The target was thymidine kinase from Eubacteriales, or possibly one domain of it, an enzyme that phosphorylates thymidine. The binding site was a patch of loops bordered by helices and strands, and the starting design was a 71-residue minibinder with three helices. Each effect below reflects a computed assessment of a predicted structure, and neither structures nor outcomes were confirmed by experiment.

Target sequence: MGKIEIITGPMFAGKTTELMRRLERYTLAGNNVVLFKPHIDSRTETEIATTSVRQQFSIPVLVLHKPIGIEAAVVAIDEAQFFGEWILTYVQSLKDQGKTVIISGLDMDAHRRPFGFMGQLMAIADSVSKLTAVCRCGEDAVYTWLKNSLPQPKGNLILIGDSERYEPRCRKCYASKT

Starting design: SEYERRRRFVKEELRRLLYHILEELREDPGNDEDIRDVKMALKAMDRMSIDQLQDAKEAMMMFRYEYRKRR

Predicted complex (target, then binder):
Amino acid sequence: MGKIEIITGPMFAGKTTELMRRLERYTLAGNNVVLFKPHIDSRTETEIATTSVRQQFSIPVLVLHKPIGIEAAVVAIDEAQFFGEWILTYVQSLKDQGKTVIISGLDMDAHRRPFGFMGQLMAIADSVSKLTAVCRCGEDAVYTWLKNSLPQPKGNLILIGDSERYEPRCRKCYASKT
Amino acid sequence: SEYERRRRFVKEELRRLLYHILEELREDPGNDEDIRDVKMALKAMDRMSIDQLQDAKEAMMMFRYEYRKRR
């Protein structure tokens, strides 16, 4: 019996780590798995990923441009917010084939609006895990906040580059705009 | 090691994304601050763990999405 699982939440919530954790467990249970990623580079078509914790496990990684037939029993889709509307029909088709589909992606953009087709994916899912990150104040962060060139916390090199533009925030800190 | 191979893979994905973003930013005037930020990210990648690289990739994909919408 097929199923659809969703892992979602703001930036920095550990969504991809949770996705890989689930894929490792399915692999250990004897399933063939594949990981789909959205197109980000026209030159790269197929790659093999290896989890950081298990050298004996490799997870095939494919860039997904369109619906394709796949033999794997477990299909993961990362960064699902970047796929077009066709992802909805594709995921339902995979479920109808008896496959387990695990989808990871941002629920909202930096303006607290639904991102891509994630809302529709959550509506058809059999389970939804909304992960949280840690706000600068220590509370659970549920929002991705866009910085307006404000000074960065010192000593955190992960905030250099584009990480300096976004941070996870709780409701109160998001509203503060500081 | 398996960790290093995985890390190099994610790092290469991010590098390619960043170069594509640089090309797009250079097509329009007024993007000097954004270009500087992307160049800083390119320099910082060598110090990032797998998780940090994945977070940076997600952030840069969001940035590109927003940039393309406002062009």
């Amino acid at each position: 019996m097929g199923k659809i699982e969703i892992i979602t939440g703001p930036m920095f919530a550990g969504k991809t780590t949770e996705l890989m954790r689930r894929l490792e467990r399915y692999t250990l249970a004897g399933n063939n798995v594949v990981l789909f990623k959205p197109h980000i580079d026209s030159r790269t078509e197929t790659e093999i990923a290896t989890t950081s914790v298990r050298q004996q496990f490799s997870i095939p990684v494919l860039v997904l441009h369109k619906p394709i037939g796949i033999e794997a029993a477990v299909v993961a889709i990362d960064e699902a917010q970047f796929f077009g509307e066709w992802i909805l029909t594709y995921v339902q088709s995979l479920k109808d084939q008896g496959k387990t589909v695990i989808i990871s992606g941002l629920d909202m953009d930096a303006h607290r609006r639904p991102f891509g087709f994630m809302g529709q994916l959550m509506a058809i899912a059999d389970s939804v895990s909304k992960l949280t990150a840690v706000c600068r104040c220590g509370e659970d962060a549920v929002y991705t906040w866009l910085k307006n060139s404000l000074p960065q916390p010192k000593g955190n090199l992960i905030l250099i580059g584009d990480s300096e533009r976004y941070e996870p925030r709780c409701r109160k800190c998001y509203a503060s705009k500081t | 090691s398996e960790y290093e191979r995985r890390r190099r893979f994610v790092k290469e994905e991010l590098r390619r994304l960043l170069y594509h973003i640089l090309e797009e930013l250079r097509e329009d005037p007024g993007n000097d601050e954004d270009i500087r930020d992307v160049k800083m990210a390119l320099k910082a990648m060598d110090r990032m763990s797998i998780d940090q690289l994945q977070d940076a990739k997600e952030a840069m994909m969001m940035f590109r999405y927003e940039y393309r919408k406002r062009r």

In the starting model, binder helix 3 lay across target M11, F12, K15, F82, F115 and Y166. Helix 1 met target K37, I40 and D41, and helix 2 reached target R165. All mutations were made in the binder, each variant being built on the best design so far and compared with it.

## Variant 1: R6→V + A59→E

Following R6→V + A59→E, the binder was predicted to bind less tightly, and the pair was dropped. R6, in helix 1, had only grazed target M20 and T50, whereas A59, in helix 3, had rested against target M11 and Y166. The variant could not be placed reliably on the target. A charged glutamate may have suited that largely nonpolar spot poorly, but the two mutations were not separated.

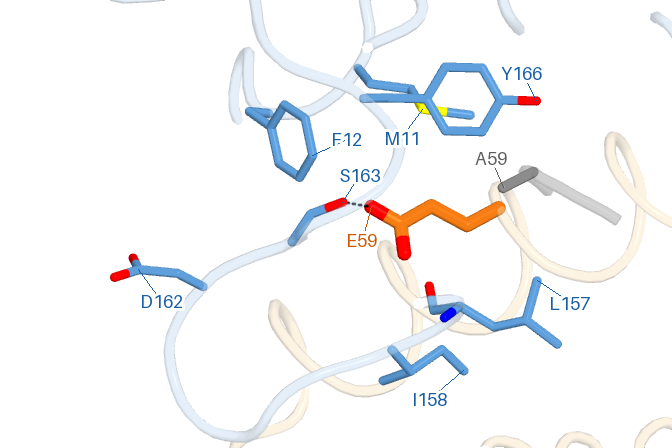
A59→E near target M11, F12 and Y166, with the old side chain gray, the new one orange and target residues blue. In every panel, a dashed line is a polar contact in that particular model; only those that persist from model to model count as bonds in the text.

## Variant 2: M60→W

There was reason to expect that M60→W made binding stronger. The helix 3 methionine had no consistent contact with the target, while the tryptophan lay against target D162. The broad indole ring probably covered loop surface that methionine had left unused. W60 was carried forward.

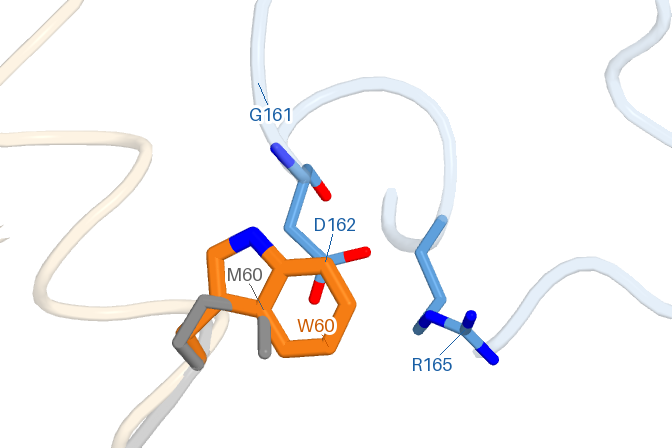
M60→W near target G161, D162 and R165.

## Variant 3: D55→E

With D55→E, the binder was expected to bind less tightly. Both helix 3 side chains touched target F12, but the longer glutamate also brought its negative charge near target D162. Binder E24 likewise came close to target D41. Repulsion may have outweighed new contacts from binder D37 and W60 to target R165, and D55 was retained.

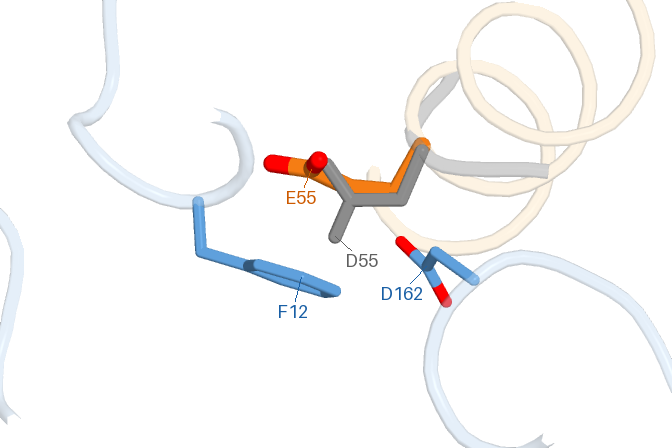
D55→E near target F12 and D162.

## Variant 4: E58→D

Predicted binding was far weaker following E58→D, which was rejected. E58, in helix 3, had formed a salt bridge with target K15 and nestled against target M11, E79 and L106, despite sharing the charge of E79. No dependable binding arrangement emerged with aspartate. It kept the charge but was one methylene shorter, which suggested that reach mattered here.

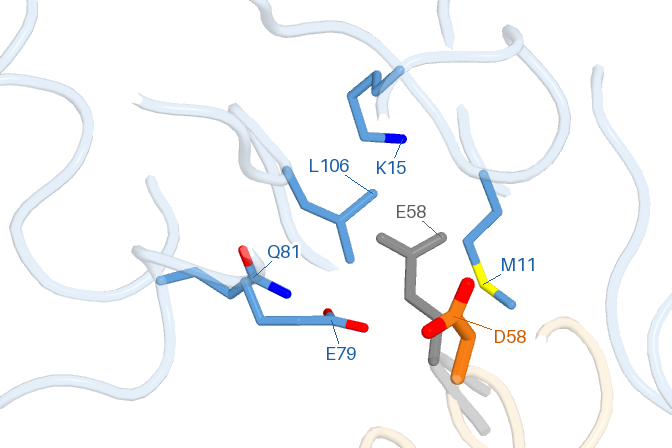
E58→D near target M11, K15, E79 and L106.

## Variant 5: E58→Y

There was reason to expect that E58→Y made binding far weaker, and the glutamate stayed. The binder's position on the target was again uncertain. Tyrosine offered nonpolar surface for target M11 and L106, but it was bulky and could not form the salt bridge to target K15. Together, the two substitutions implied a need for both the length and the charge of glutamate.

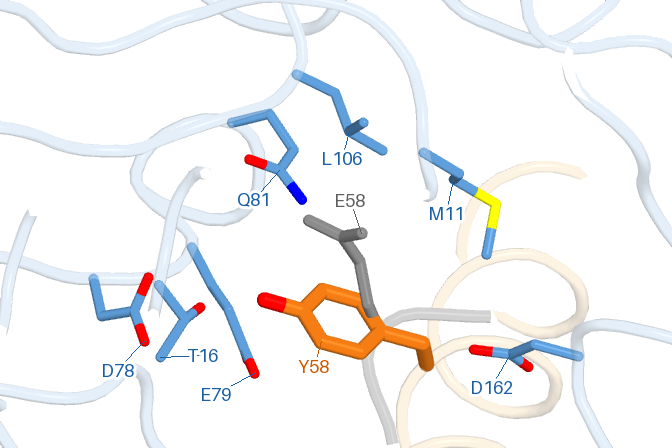
E58→Y near target M11, D78, E79 and L106.

## Variant 6: D55→M

With D55→M, the binder was expected to bind far less tightly, so D55 remained. Methionine might have seemed a natural partner for target F12, which the aspartate touched, yet the model found no convincing placement for this variant. Both replacements at position 55 were longer than aspartate, and the uncharged one fared worse. A short acidic side chain therefore appeared to fit best.

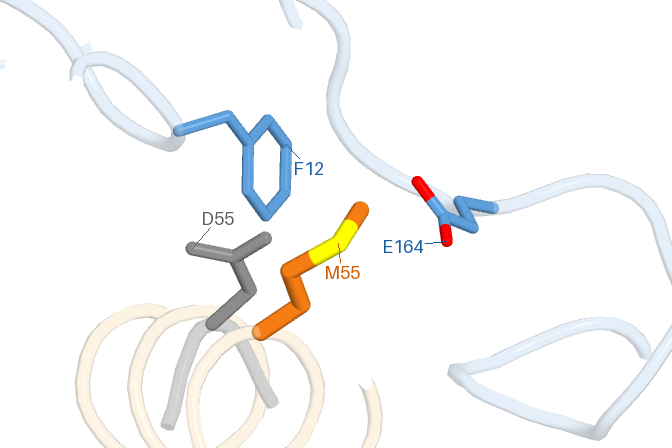
D55→M near target F12 and E164.

## Variant 7: E2→S

Following E2→S, the binder was predicted to bind about as tightly as the best design so far. E2, at the start of helix 1, had leaned on target F57, and the smaller serine only brushed it. This peripheral contact seemed to contribute little, and the mutation was not kept.

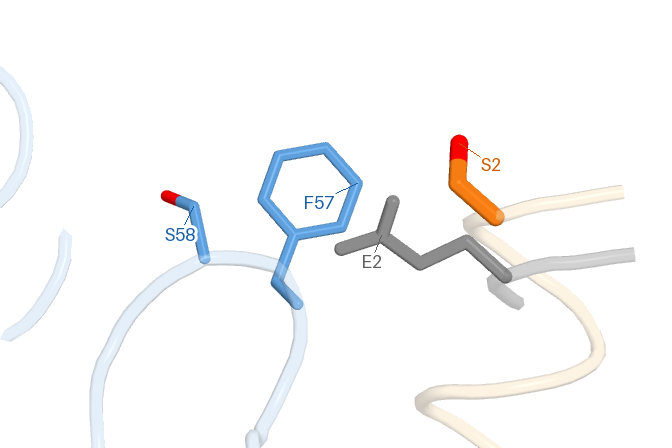
E2→S near target F57 and S58.

## Variant 8: H20→I

There was reason to expect that H20→I strengthened binding. The helix 1 histidine had touched target D41 and formed a hydrogen bond with it. Isoleucine gave up that bond but fitted against both D41 and target I40, and binder E2 gained contacts with target R54 and Q55. Nonpolar contact with I40 was plausibly worth more than a hydrogen bond that water could replace. I20 was carried forward.

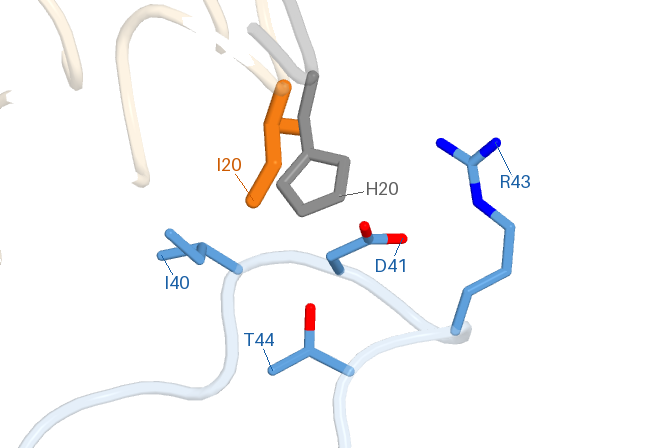
H20→I near target I40 and D41.

## Variant 9: R6→W

With R6→W, the binder was expected to bind about as tightly as before. In the best design so far, R6 lay against target S52 and V53. Tryptophan instead met target M20 and F57, while binder E2 lost its contacts with target R54 and Q55. One set of edge contacts had apparently replaced another of similar value, and R6 was retained.

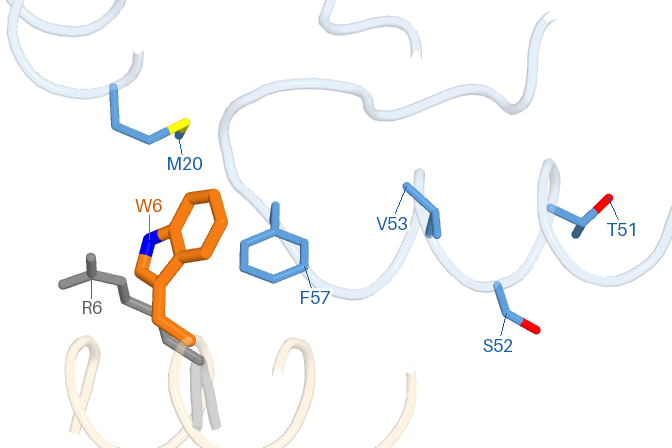
R6→W near target M20, S52, V53 and F57.

## Variant 10: M62→F

Following M62→F, the binder was predicted to bind less tightly. M62, in helix 3, sat among target M11, D109, F115 and Y166. Phenylalanine kept these neighbors and added target A110, and further contacts appeared elsewhere, so the contacts did not explain the decline. Flexible methionine may have fitted the pocket better than a rigid ring, and it was kept.

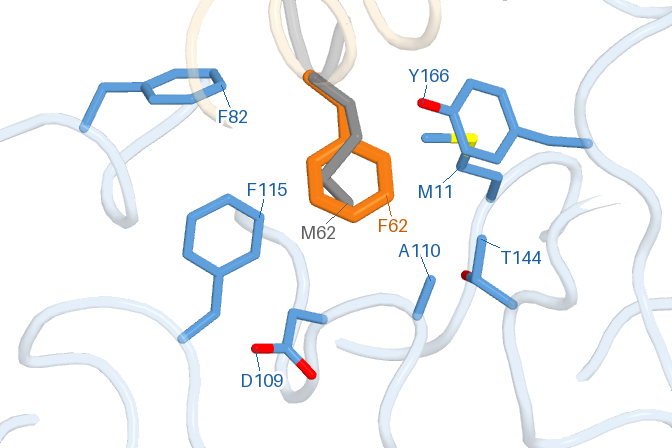
M62→F near target M11, D109, A110, F115 and Y166.

## Variant 11: E2→I

There was reason to expect that E2→I left binding essentially unchanged, and it was not adopted. E2 had by now formed hydrogen bonds with target S52 and the backbone of target R54 and Q55. Isoleucine made no lasting contact, and binder F9 lost touch with target T51. As with serine, the result suggested that position 2 mattered little, even when its modelled contacts looked favorable.

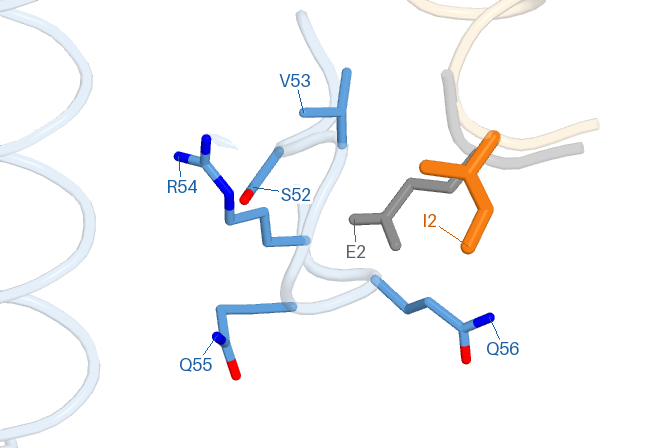
E2→I near target S52, R54 and Q55.

## Variant 12: F9→K

With F9→K, the binder was expected to bind less tightly. The helix 1 phenylalanine had covered target A49, T51 and V61, whereas lysine only skimmed target S52. Binder E13 also lost close contact with target K37, although binder E27 gained a salt bridge to target R43. A charged, flexible chain was probably a poor substitute for the ring on this fairly nonpolar patch, and F9 stayed.

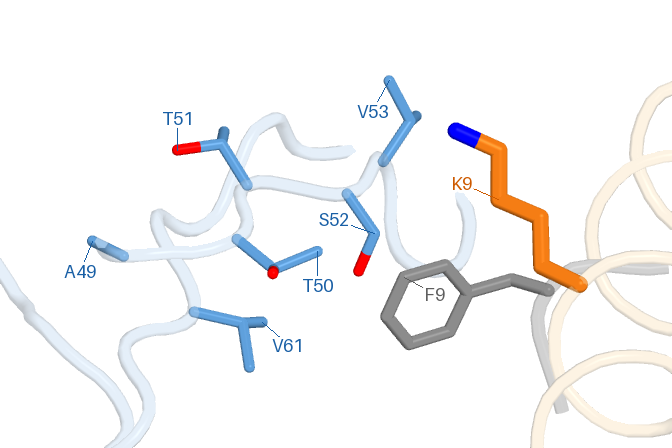
F9→K near target A49, T51, S52 and V61.

## Variant 13: D34→M + E66→D

Predicted binding was weaker following D34→M + E66→D, and neither was kept. In helix 2, methionine gave up the salt bridge from D34 to target R165 and scarcely reached that residue. In helix 3, E66 had been near the similarly charged target D109, while aspartate formed a hydrogen bond with target Y166. The lost salt bridge was a plausible cause, but the binder also shifted and neither mutation was tested alone.

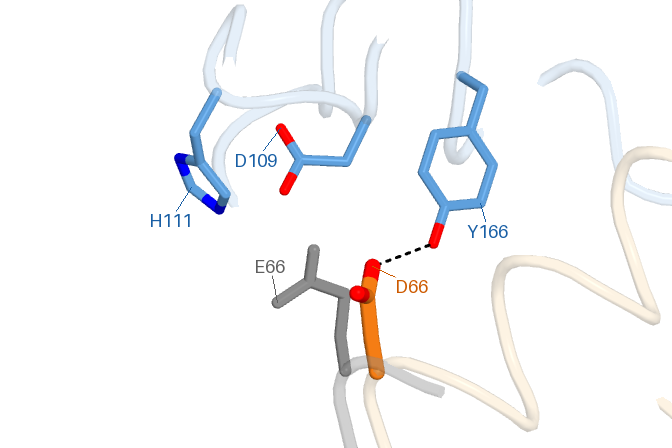
E66→D near target D109, H111 and Y166.

## Variant 14: A56→Q + A59→V

There was reason to expect that A56→Q + A59→V made binding stronger, and both helix 3 mutations were carried forward. A56 had touched target G161, and glutamine formed a hydrogen bond with the backbone of target D162. A59 had contacted target M11, D162 and Y166, whereas valine sat against target F12 and Y166. The binder moved, and its E58 gained a hydrogen bond to the F12 backbone while leaving target L106. The new polar bonds or valine's fit against the aromatic rings could have helped, but neither mutation could be credited alone.

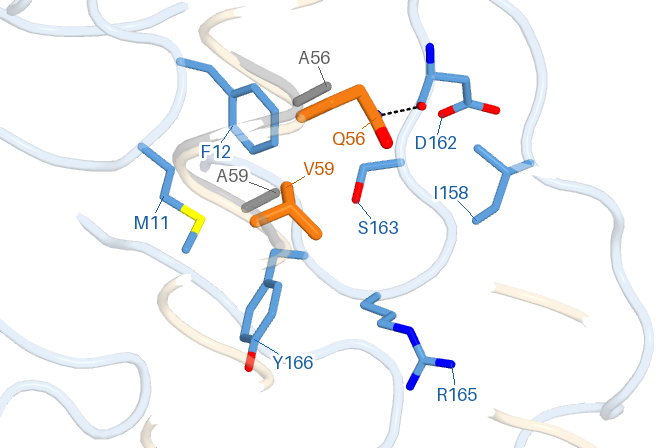
A56→Q + A59→V near target M11, F12, D162 and Y166.

## Variant 15: R16→Q + Q52→W

With R16→Q + Q52→W, the binder was expected to bind less tightly, and the pair was dropped. R16, in helix 1, had lain against target I48, and glutamine held no stable contact. At binder position 52, tryptophan exchanged contact with target G161 for target I158, and the binder changed position. Either the lost arginine contact or the added bulk may have been responsible.

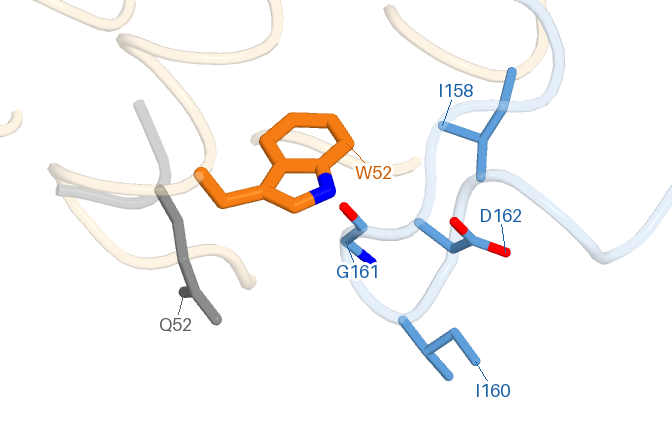
Q52→W near target I158, I160 and G161.

## Variant 16: Q54→L + R64→L

Following Q54→L + R64→L, the binder was predicted to bind more tightly, and both helix 3 mutations were kept. L54 rested on target T16, as glutamine had, perhaps suiting the threonine methyl group better. R64 had touched target I40 and formed a hydrogen bond with its backbone. L64 made only slight contact there, but the binder shifted and its R68 took over the bond. Binder E58 also moved away from the negative charge of target E79, and binder M62 left target D109. The gain may have come from this rearrangement and could not be assigned to either leucine.

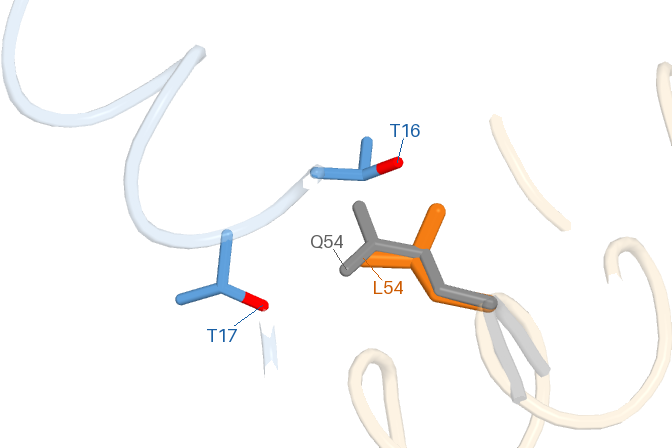
Q54→L near target T16 and T17.

## Final design

The best design overall was variant 16, carrying H20→I + Q54→L + A56→Q + A59→V + M60→W + R64→L. It was predicted to bind far more tightly than the starting design, and its interface was modelled with confidence. The contacts of binder Q56 and W60 with target D162 were not among those of this last model.

Final sequence: SEYERRRRFVKEELRRLLYIILEELREDPGNDEDIRDVKMALKAMDRMSIDQLLDQKEVWMMFLYEYRKRR

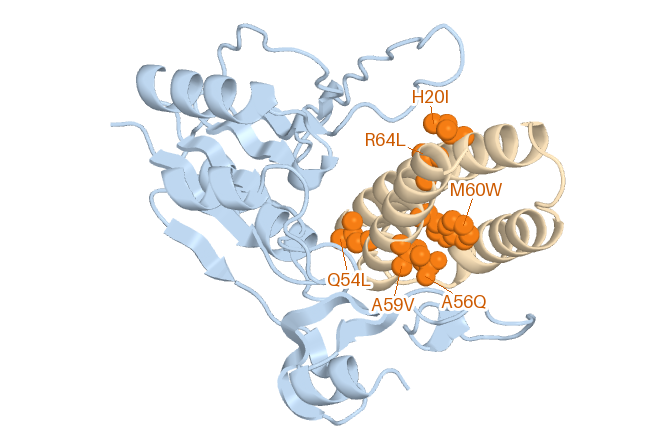
The whole final complex, with the target pale blue, the binder pale orange and side chains that differ from the start as orange spheres.

## What the target wants from a binder

The predictions favored an interface centered on binder helix 3, with glutamate at position 58 to reach target K15, a short aspartate at 55 beside target F12, and methionine at 62 among target M11, F115 and Y166. Binder V59 against target F12, and binder M61 and Y65 against target F82, completed this core, although V59 was introduced only in a pair and the other two were never varied. Tryptophan was preferred to methionine at 60.

On helix 1, the predictions favored nonpolar side chains: phenylalanine at 9 against target V61 and isoleucine at 20 against target I40. Salt bridges surrounded these contacts, from binder E13 to target K37 and from binder D34 and D37 to target R165, but their individual value was not isolated. Positions 2 and 6 tolerated single substitutions without gain.

The predictions argued most strongly against shortening or neutralizing binder E58 and against methionine at 55. They also disfavored a longer acid at 55, phenylalanine at 62 and lysine at 9.